The target is a bacterial BrnT family toxin.

Target sequence: MIFDWDDLKAESNKSKHGVSFSEAATSFSDPNAIEFLDGKNSDKEDRWILVGLSSKLQLLLIVFVEREEKVIRIVSARKAVKDEINQYFSRIKK

Starting binder sequence: NKKYEKLIDELMDLLIELYDLRQEFEEKWEKKKDKDEEYFKQLKELFDKVFKKQFQELIDASKGEFSEKELEEVVKEAKKEVKILKKIVKKI

Modelled complex:
């Protein structure tokens, strides 16, 4: 799995949300991560949302696009909010 | 087994409680102006160590490979450590 991103967008995301895309990439190794399609942009490009624990044990919500050849392009990343945290842990119970 | 299911419910509640407690700690810590004092640095190190151990142990236990007795011990220990973490959050 290879990760890619726009460096200016990564800097903006870090400034706005306090989350680096390098940390966000580590959430893709969470075996309990949940993924779903972002309906807002599904007609133009398939954007996906991952909610998963980073290497710092921080639950992140990550917007990404899967490109050719198993490249994951990270678009944005932020800390999960209460409802997303609860959803993540309810899925682990199963 | 109803006892096992109850322990799993308690484990999930503790996971959420631990996570929320770490968020509260980090929010207070970010705003703290005297965090370079040795006393507070030691509280942060203790918090991070206890949190990492307990959170990871509860995550591991949630994967369903623990016996009822092992799960009971993990939940019991986590309850004790949550009390310690709460005291640390109050001190900062």
């Amino acid at each position: 799995m290879i990760f890619d991103w726009d460096d200016l967008k990564a800097e903006s995301n870090k400034s706005k949300h306090g989350v680096s895309f390098s940390e966000a990439a580590t959430s893709f190794s969470d075996p309990n991560a949940i993924e779903f399609l972002d309906g807002k942009n599904s007609d133009k490009e398939d954007r996906w949302i991952l909610v998963g624990l980073s290497s710092k044990l921080q639950l992140l919500l990550i917007v990404f696009v899967e490109r050719e050849e198993k490249v994951i392009r990270i678009v944005s990343a932020r800390k999960a909010v209460k409802d997303e945290i609860n959803q993540y842990f309810s899925r682990i119970k199963k | 087994n109803k006892k096992y299911e109850k322990l799993i419910d308690e484990l999930m509640d503790l996971l959420i409680e631990l996570y929320d407690l770490r968020q509260e700690f980090e929010e207070k810590w970010e705003k703290k102006k005297d965090k370079d004092e040795e006393y507070f640095k030691q509280l942060k190190e203790l918090f991070d160590k206890v949190f990492k151990k307990q959170f990871q142990e509860l995550i591991d236990a949630s994967k369903g490979e623990f016996s009822e007795k092992e799960l009971e011990e993990v939940v019991k220990e986590a309850k004790k450590e949550v009390k310690i973490l709460k005291k640390i959050v109050k001190k900062i």

All structures and outcomes here come from computer prediction, and none was measured in an experiment.

## Mutant 1: L15Y/I16V

With L15Y/I16V present, the binder's predicted hold on the target stayed about the same. Both first-helix residues had rested against target F89. In a shifted pose, Y15 met target I85 and V16 met target K82, while binder M12 took over contact with F89 and left target I92 and K93. Gains and losses seemingly balanced, and the starting design remained the incumbent.

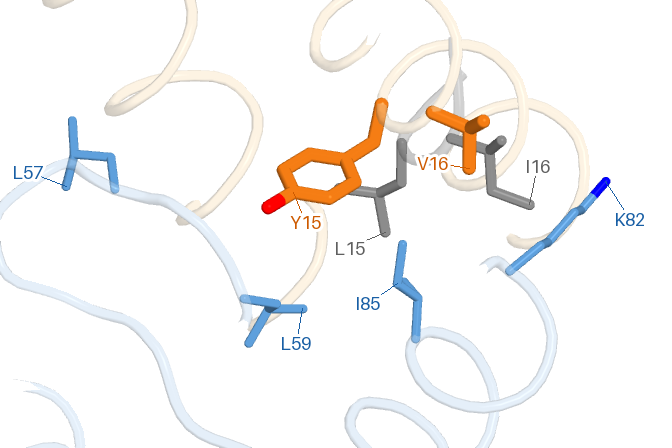
L15Y/I16V near target K82 and I85, with the old binder laid onto the new pose, old side chains gray, new ones orange and target residues blue. In every panel, a dashed line is a polar contact in that particular model; some don't hold up in repeat predictions, and the text doesn't count them.

## Mutant 2: L15R/Y19F

As a variant of the incumbent, L15R/Y19F was a much weaker predicted binder, with no reliable placement on the target. Binder Y19 had hydrogen-bonded to target Q58 and the L59 backbone while lying against Q58, L59 and I85. Phenylalanine lacks the hydroxyl, and R15 would bring a charge beside hydrophobic target F89. Either could have been responsible.

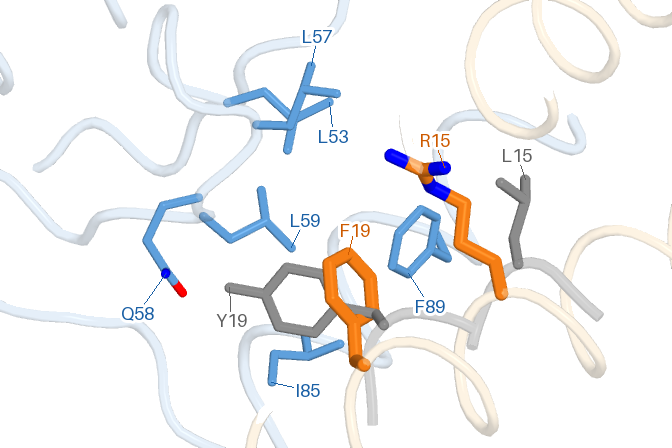
L15R/Y19F laid onto the earlier pose, near target Q58, L59, I85 and F89.

## Mutant 3: Y19M

The predicted effect of Y19M on affinity was strongly detrimental, and no convincing complex emerged. Methionine is hydrophobic enough for target L59 and I85, but it probably could not replace tyrosine's combination of a rigid ring and a hydrogen-bonding tip.

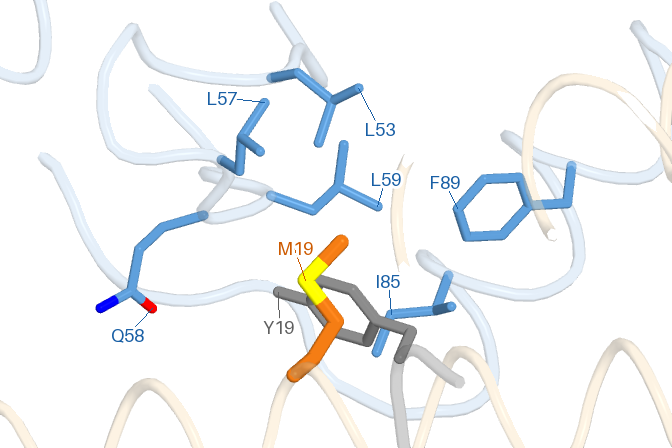
Y19M near target Q58, L59 and I85.

## Mutant 4: D9S/F55I

Once D9S/F55I was in the sequence, predicted affinity was lower and the pose uncertain. Binder D9 had formed a salt bridge with target K93, and F55, on the second helix, had covered target L53, L57 and F89. Losing the charge, the reach of the ring, or both may have mattered.

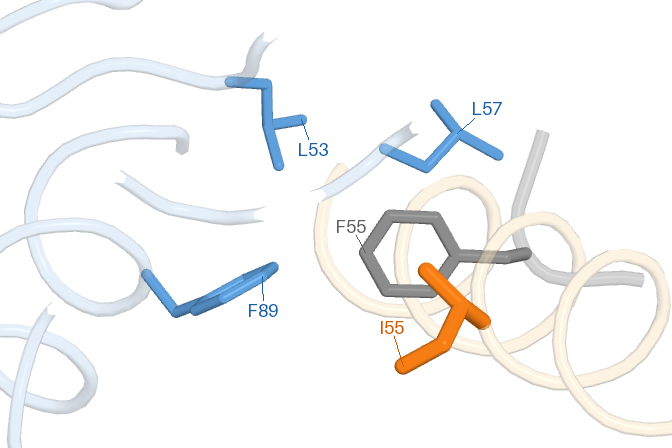
F55I near target L53, L57 and F89.

## Mutant 5: E77Q

With E77Q present, the modelled hold tightened greatly, and this mutant became the incumbent. Position 77, on the third helix, had no persistent target contact before or after, so the contacts do not explain the gain directly.

The interface did rearrange. Binder M12 moved from target I92 to F89, binder D48 reached target L57, and binder F51 reached target L53. Binder F55 left target L57 and now lay against Y88, F89 and I92.

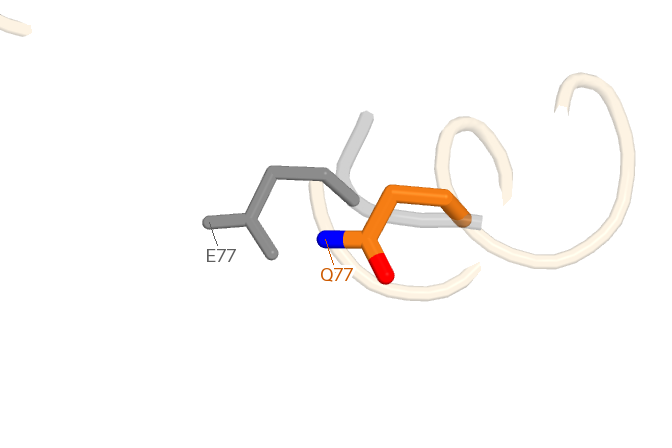
E77Q, with no target residue close enough to be drawn.

## Mutant 6: I8K/E73K

Against the new incumbent, I8K/E73K was predicted to bind far more weakly and had no dependable pose. Binder I8 had leaned on target K93, so a lysine there might be repelled. Binder E73, on the third helix, made no lasting target contact, though an indirect effect of reversing its charge could not be excluded.

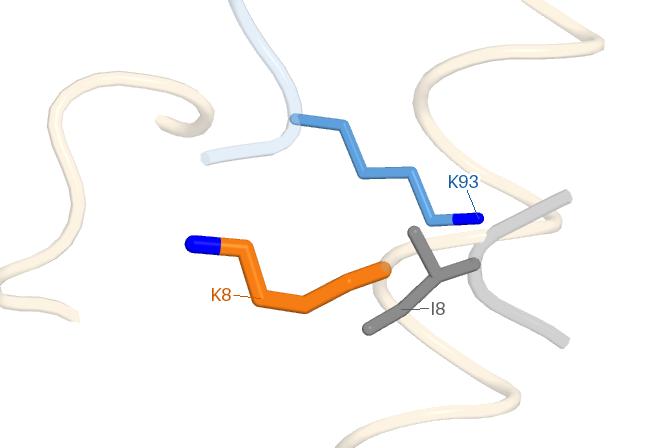
I8K beside target K93.

## Mutant 7: I8K/F55K

The expected effect of I8K/F55K on affinity was severely detrimental, again without a trustworthy pose. Binder position 55 lost the ring that had sat against target Y88, F89 and I92. I8K was shared with the previous mutant, which cast suspicion on a positive charge beside target K93 without isolating it.

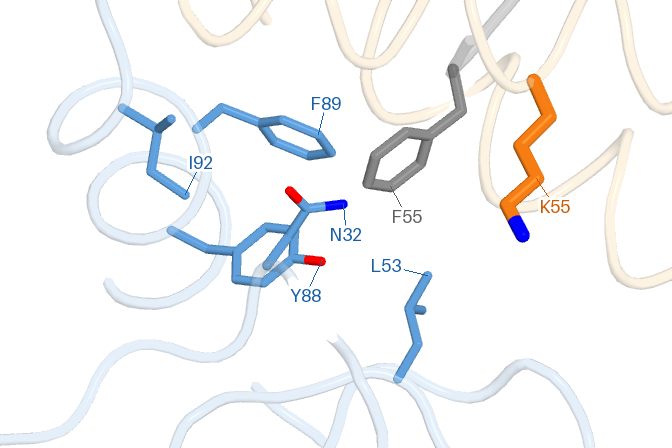
F55K near target N32, Y88, F89 and I92.

## Mutant 8: Y19E/S62D

Once Y19E/S62D was introduced, computed affinity fell sharply and the binder could not be placed reliably. E19 would put a charge where the ring had met target L59 and I85. Binder S62 had touched target K93 and hydrogen-bonded to the target I92 backbone, a bond aspartate might not preserve. Their contributions could not be separated.

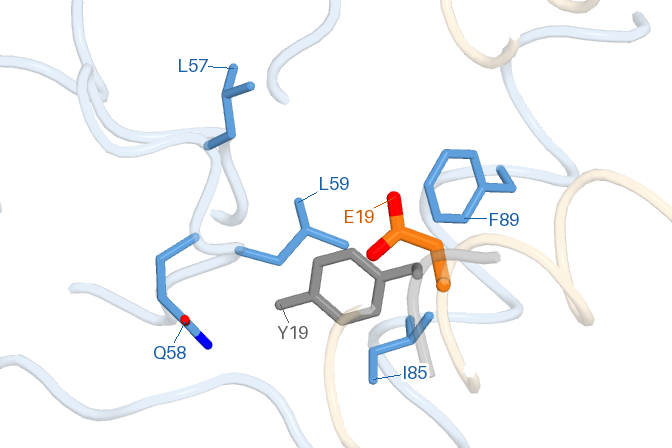
Y19E laid onto the earlier pose, near target Q58, L59 and I85.

## Mutant 9: D48S

With D48S present, the predicted hold was essentially unchanged, and the substitution was not kept. The shorter serine only grazed target L57, where aspartate had rested, but binder F51 picked up contact with that leucine and perhaps compensated.

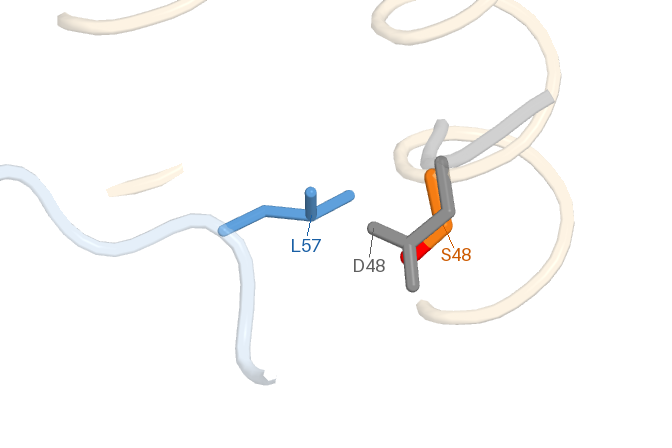
D48S beside target L57.

## Mutant 10: I8M/R22F

Relative to the incumbent, I8M/R22F was a much weaker binder in the prediction. M8 still touched target K93. Binder R22 had hydrogen-bonded to the backbone of target K56 and L57, whereas F22 merely sat against L57. Binder F51 also lost target L53 and F89, and binder D48 lost L57. The bulky ring may have disturbed the second helix's seating, although M8 could have contributed.

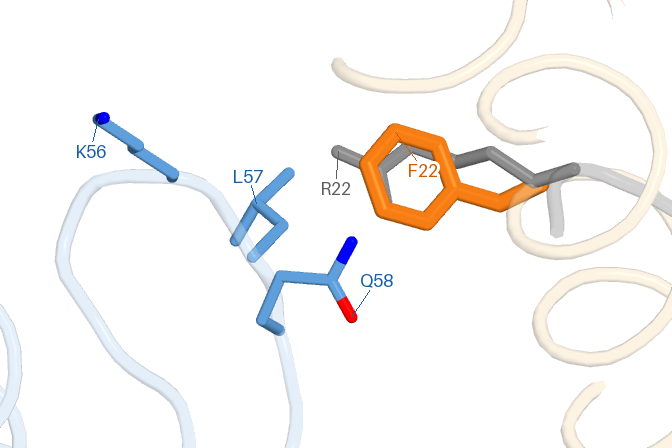
R22F near target K56, L57 and Q58.

## Mutant 11: Y19L

The computed effect of Y19L on affinity was highly detrimental, leaving no credible pose. Like methionine, leucine offered hydrophobic surface without a ring or hydroxyl. These two single substitutions suggested that the site around target Q58, L59 and I85 needed more than a greasy side chain.

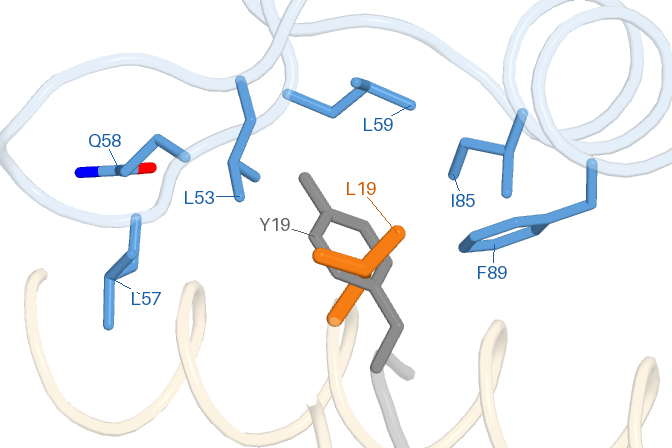
Y19L near target Q58, L59 and I85.

## Mutant 12: K44R

Once K44R was in place, expected affinity was about the same, and the incumbent stood. Neither side chain at this second-helix position held a consistent target contact, and the positive charge was conserved.

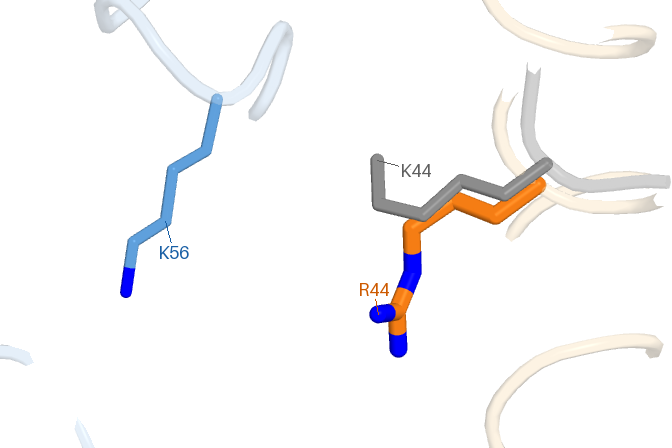
K44R near target K56.

## Mutant 13: I16V/E26Q

With I16V/E26Q present, the modelled hold loosened greatly. V16 still touched target F89, and Q26 hydrogen-bonded to target Q58, which E26 had only brushed. However, binder F51 traded target L53 and F89 for L57, and binder D48 left L57. Similar losses had accompanied I8M/R22F, hinting that the seating of F51 mattered more than an added hydrogen bond.

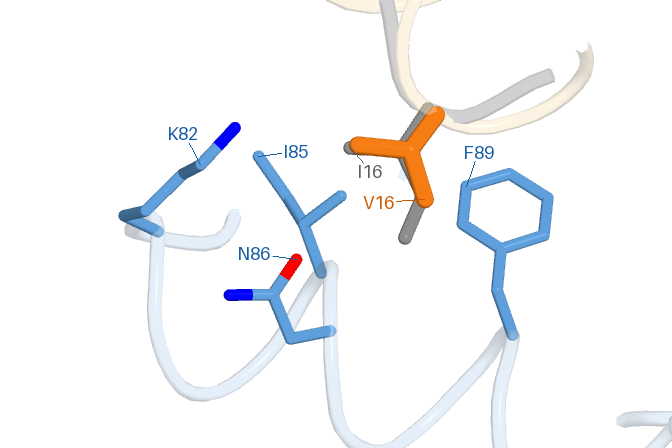
I16V near target I85, N86 and F89.

## Mutant 14: D9N/F55K

As a variant of the incumbent, D9N/F55K was predicted to bind about equally well, and it was not retained. At binder position 9, the salt bridge to target K93 became a hydrogen bond. Binder K55 gave up target F89 but lay along N32, L53, Y88 and I92, hydrogen-bonded to N32 and Y88, and formed a salt bridge with D30. Binder Y19 gained contact with target F89.

Lysine was therefore tolerable at 55, its hydrocarbon stem and charged tip each finding partners. Its gains may have offset a cost from D9N.

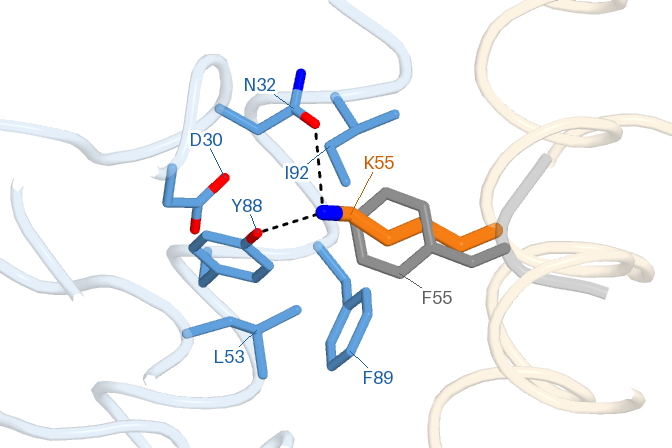
F55K among target D30, N32, L53, Y88 and I92.

## Mutant 15: R22M/K52L

The predicted effect of R22M/K52L on affinity was very detrimental, with no well-defined complex. Binder R22 had bonded to the target K56 and L57 backbone, and binder K52 had lain against target L57. The mutant removed both positive charges around this part of the target, but without a pose the cause stayed unclear.

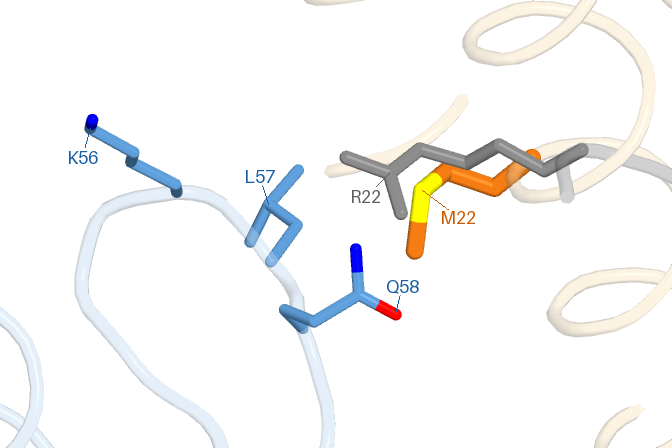
R22M near target K56, L57 and Q58.

## Mutant 16: F55W

Once F55W was in the sequence, predicted affinity was far lower and the placement unreliable. The space against target Y88, F89 and I92 had accepted phenylalanine and flexible lysine, so the broad, rigid indole was probably too bulky.

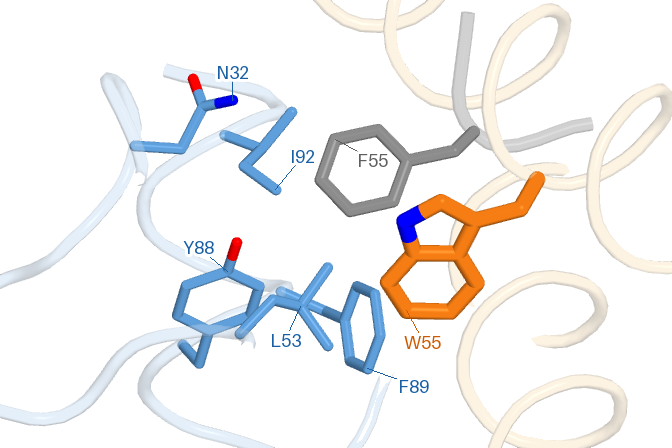
F55W laid onto the earlier pose, near target Y88, F89 and I92.

## Mutant 17: R22M/F55K

With R22M/F55K present, the predicted hold tightened, making this the new incumbent. M22 lost arginine's backbone hydrogen bonds and made no regular target contact. Binder K55 again paired with target D30, hydrogen-bonded to N32 and Y88, and lay along L53 and I92, while binder Y19 reached target F89. The lysine's network was a plausible source of the gain, though neither substitution was tested alone. The R22 bonds were evidently dispensable in this setting.

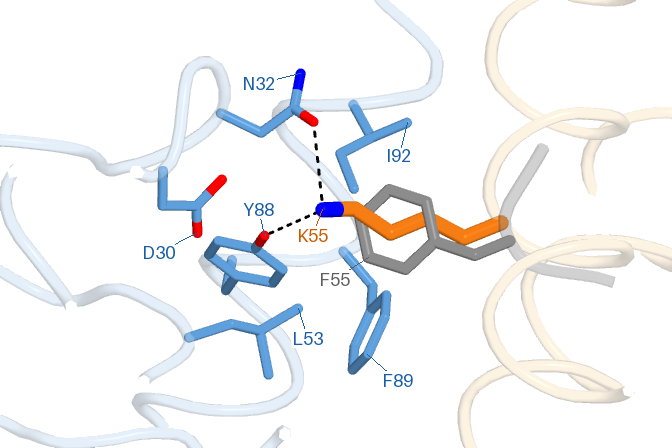
F55K near target D30, N32, Y88 and I92.

## Mutant 18: D20E/K52L

As a variant of that incumbent, D20E/K52L was a stronger predicted binder and was carried forward. Binder E20 kept the salt bridge to target K82 and, being longer, also lay against it. Binder L52 retained contact with target L57, now pairing leucine with leucine, while binder K55 lost its hydrogen bond to target Y88. Either substitution could have helped. R22M and K52L had fared badly together earlier, so their effect apparently depended on the surrounding sequence.

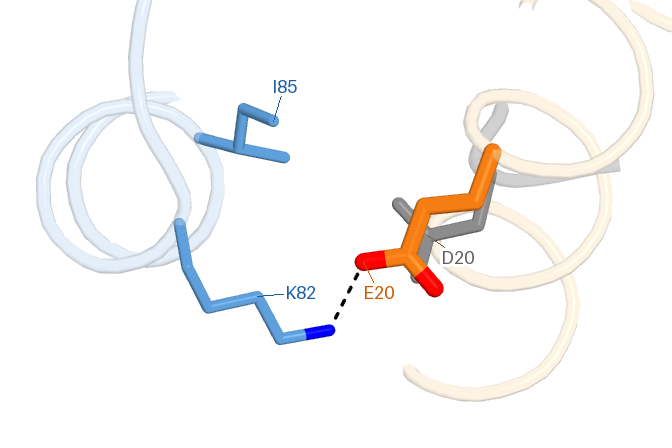
D20E near target K82 and I85.

## What the predictions favor

The best design carried D20E/R22M/K52L/F55K/E77Q. It had a confidently modelled interface and far better predicted binding than the start.

Final binder sequence: NKKYEKLIDELMDLLIELYELMQEFEEKWEKKKDKDEEYFKQLKELFDKVFLKQKQELIDASKGEFSEKELEEVVKQAKKEVKILKKIVKKI

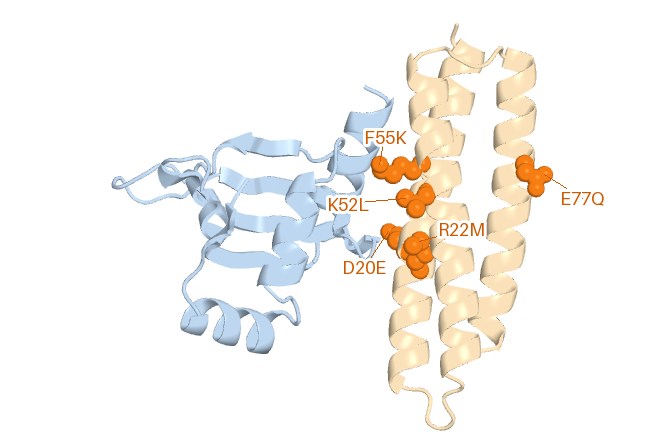
The final complex, with the target pale blue, the binder pale orange and side chains that differ from the start as orange spheres.

The predictions favor tyrosine at binder position 19, hydrogen-bonding to target Q58 and the L59 backbone while its ring meets L59, I85 and F89. Around it, they favor hydrophobic binder residues at 12, 15, 16 and 51 covering target F89, with F51 also on target L53. Binder M22 and L52 ended up against target L57, though that pair worked only with K55 and E20 present.

The target's lysines suit acidic partners, with binder D9 at K93 and binder E20 at K82. Binder position 55 suits a long, flexible lysine that can cross target L53, Y88 and I92 toward polar N32 and D30. Binder Q77 is worth keeping despite lying outside the interface.

The predictions argue against replacing binder Y19 or putting tryptophan at 55. More tentatively, since these came with other substitutions, they disfavor lysine at binder position 8, phenylalanine at 22, and changes that pull binder F51 off target L53 and F89.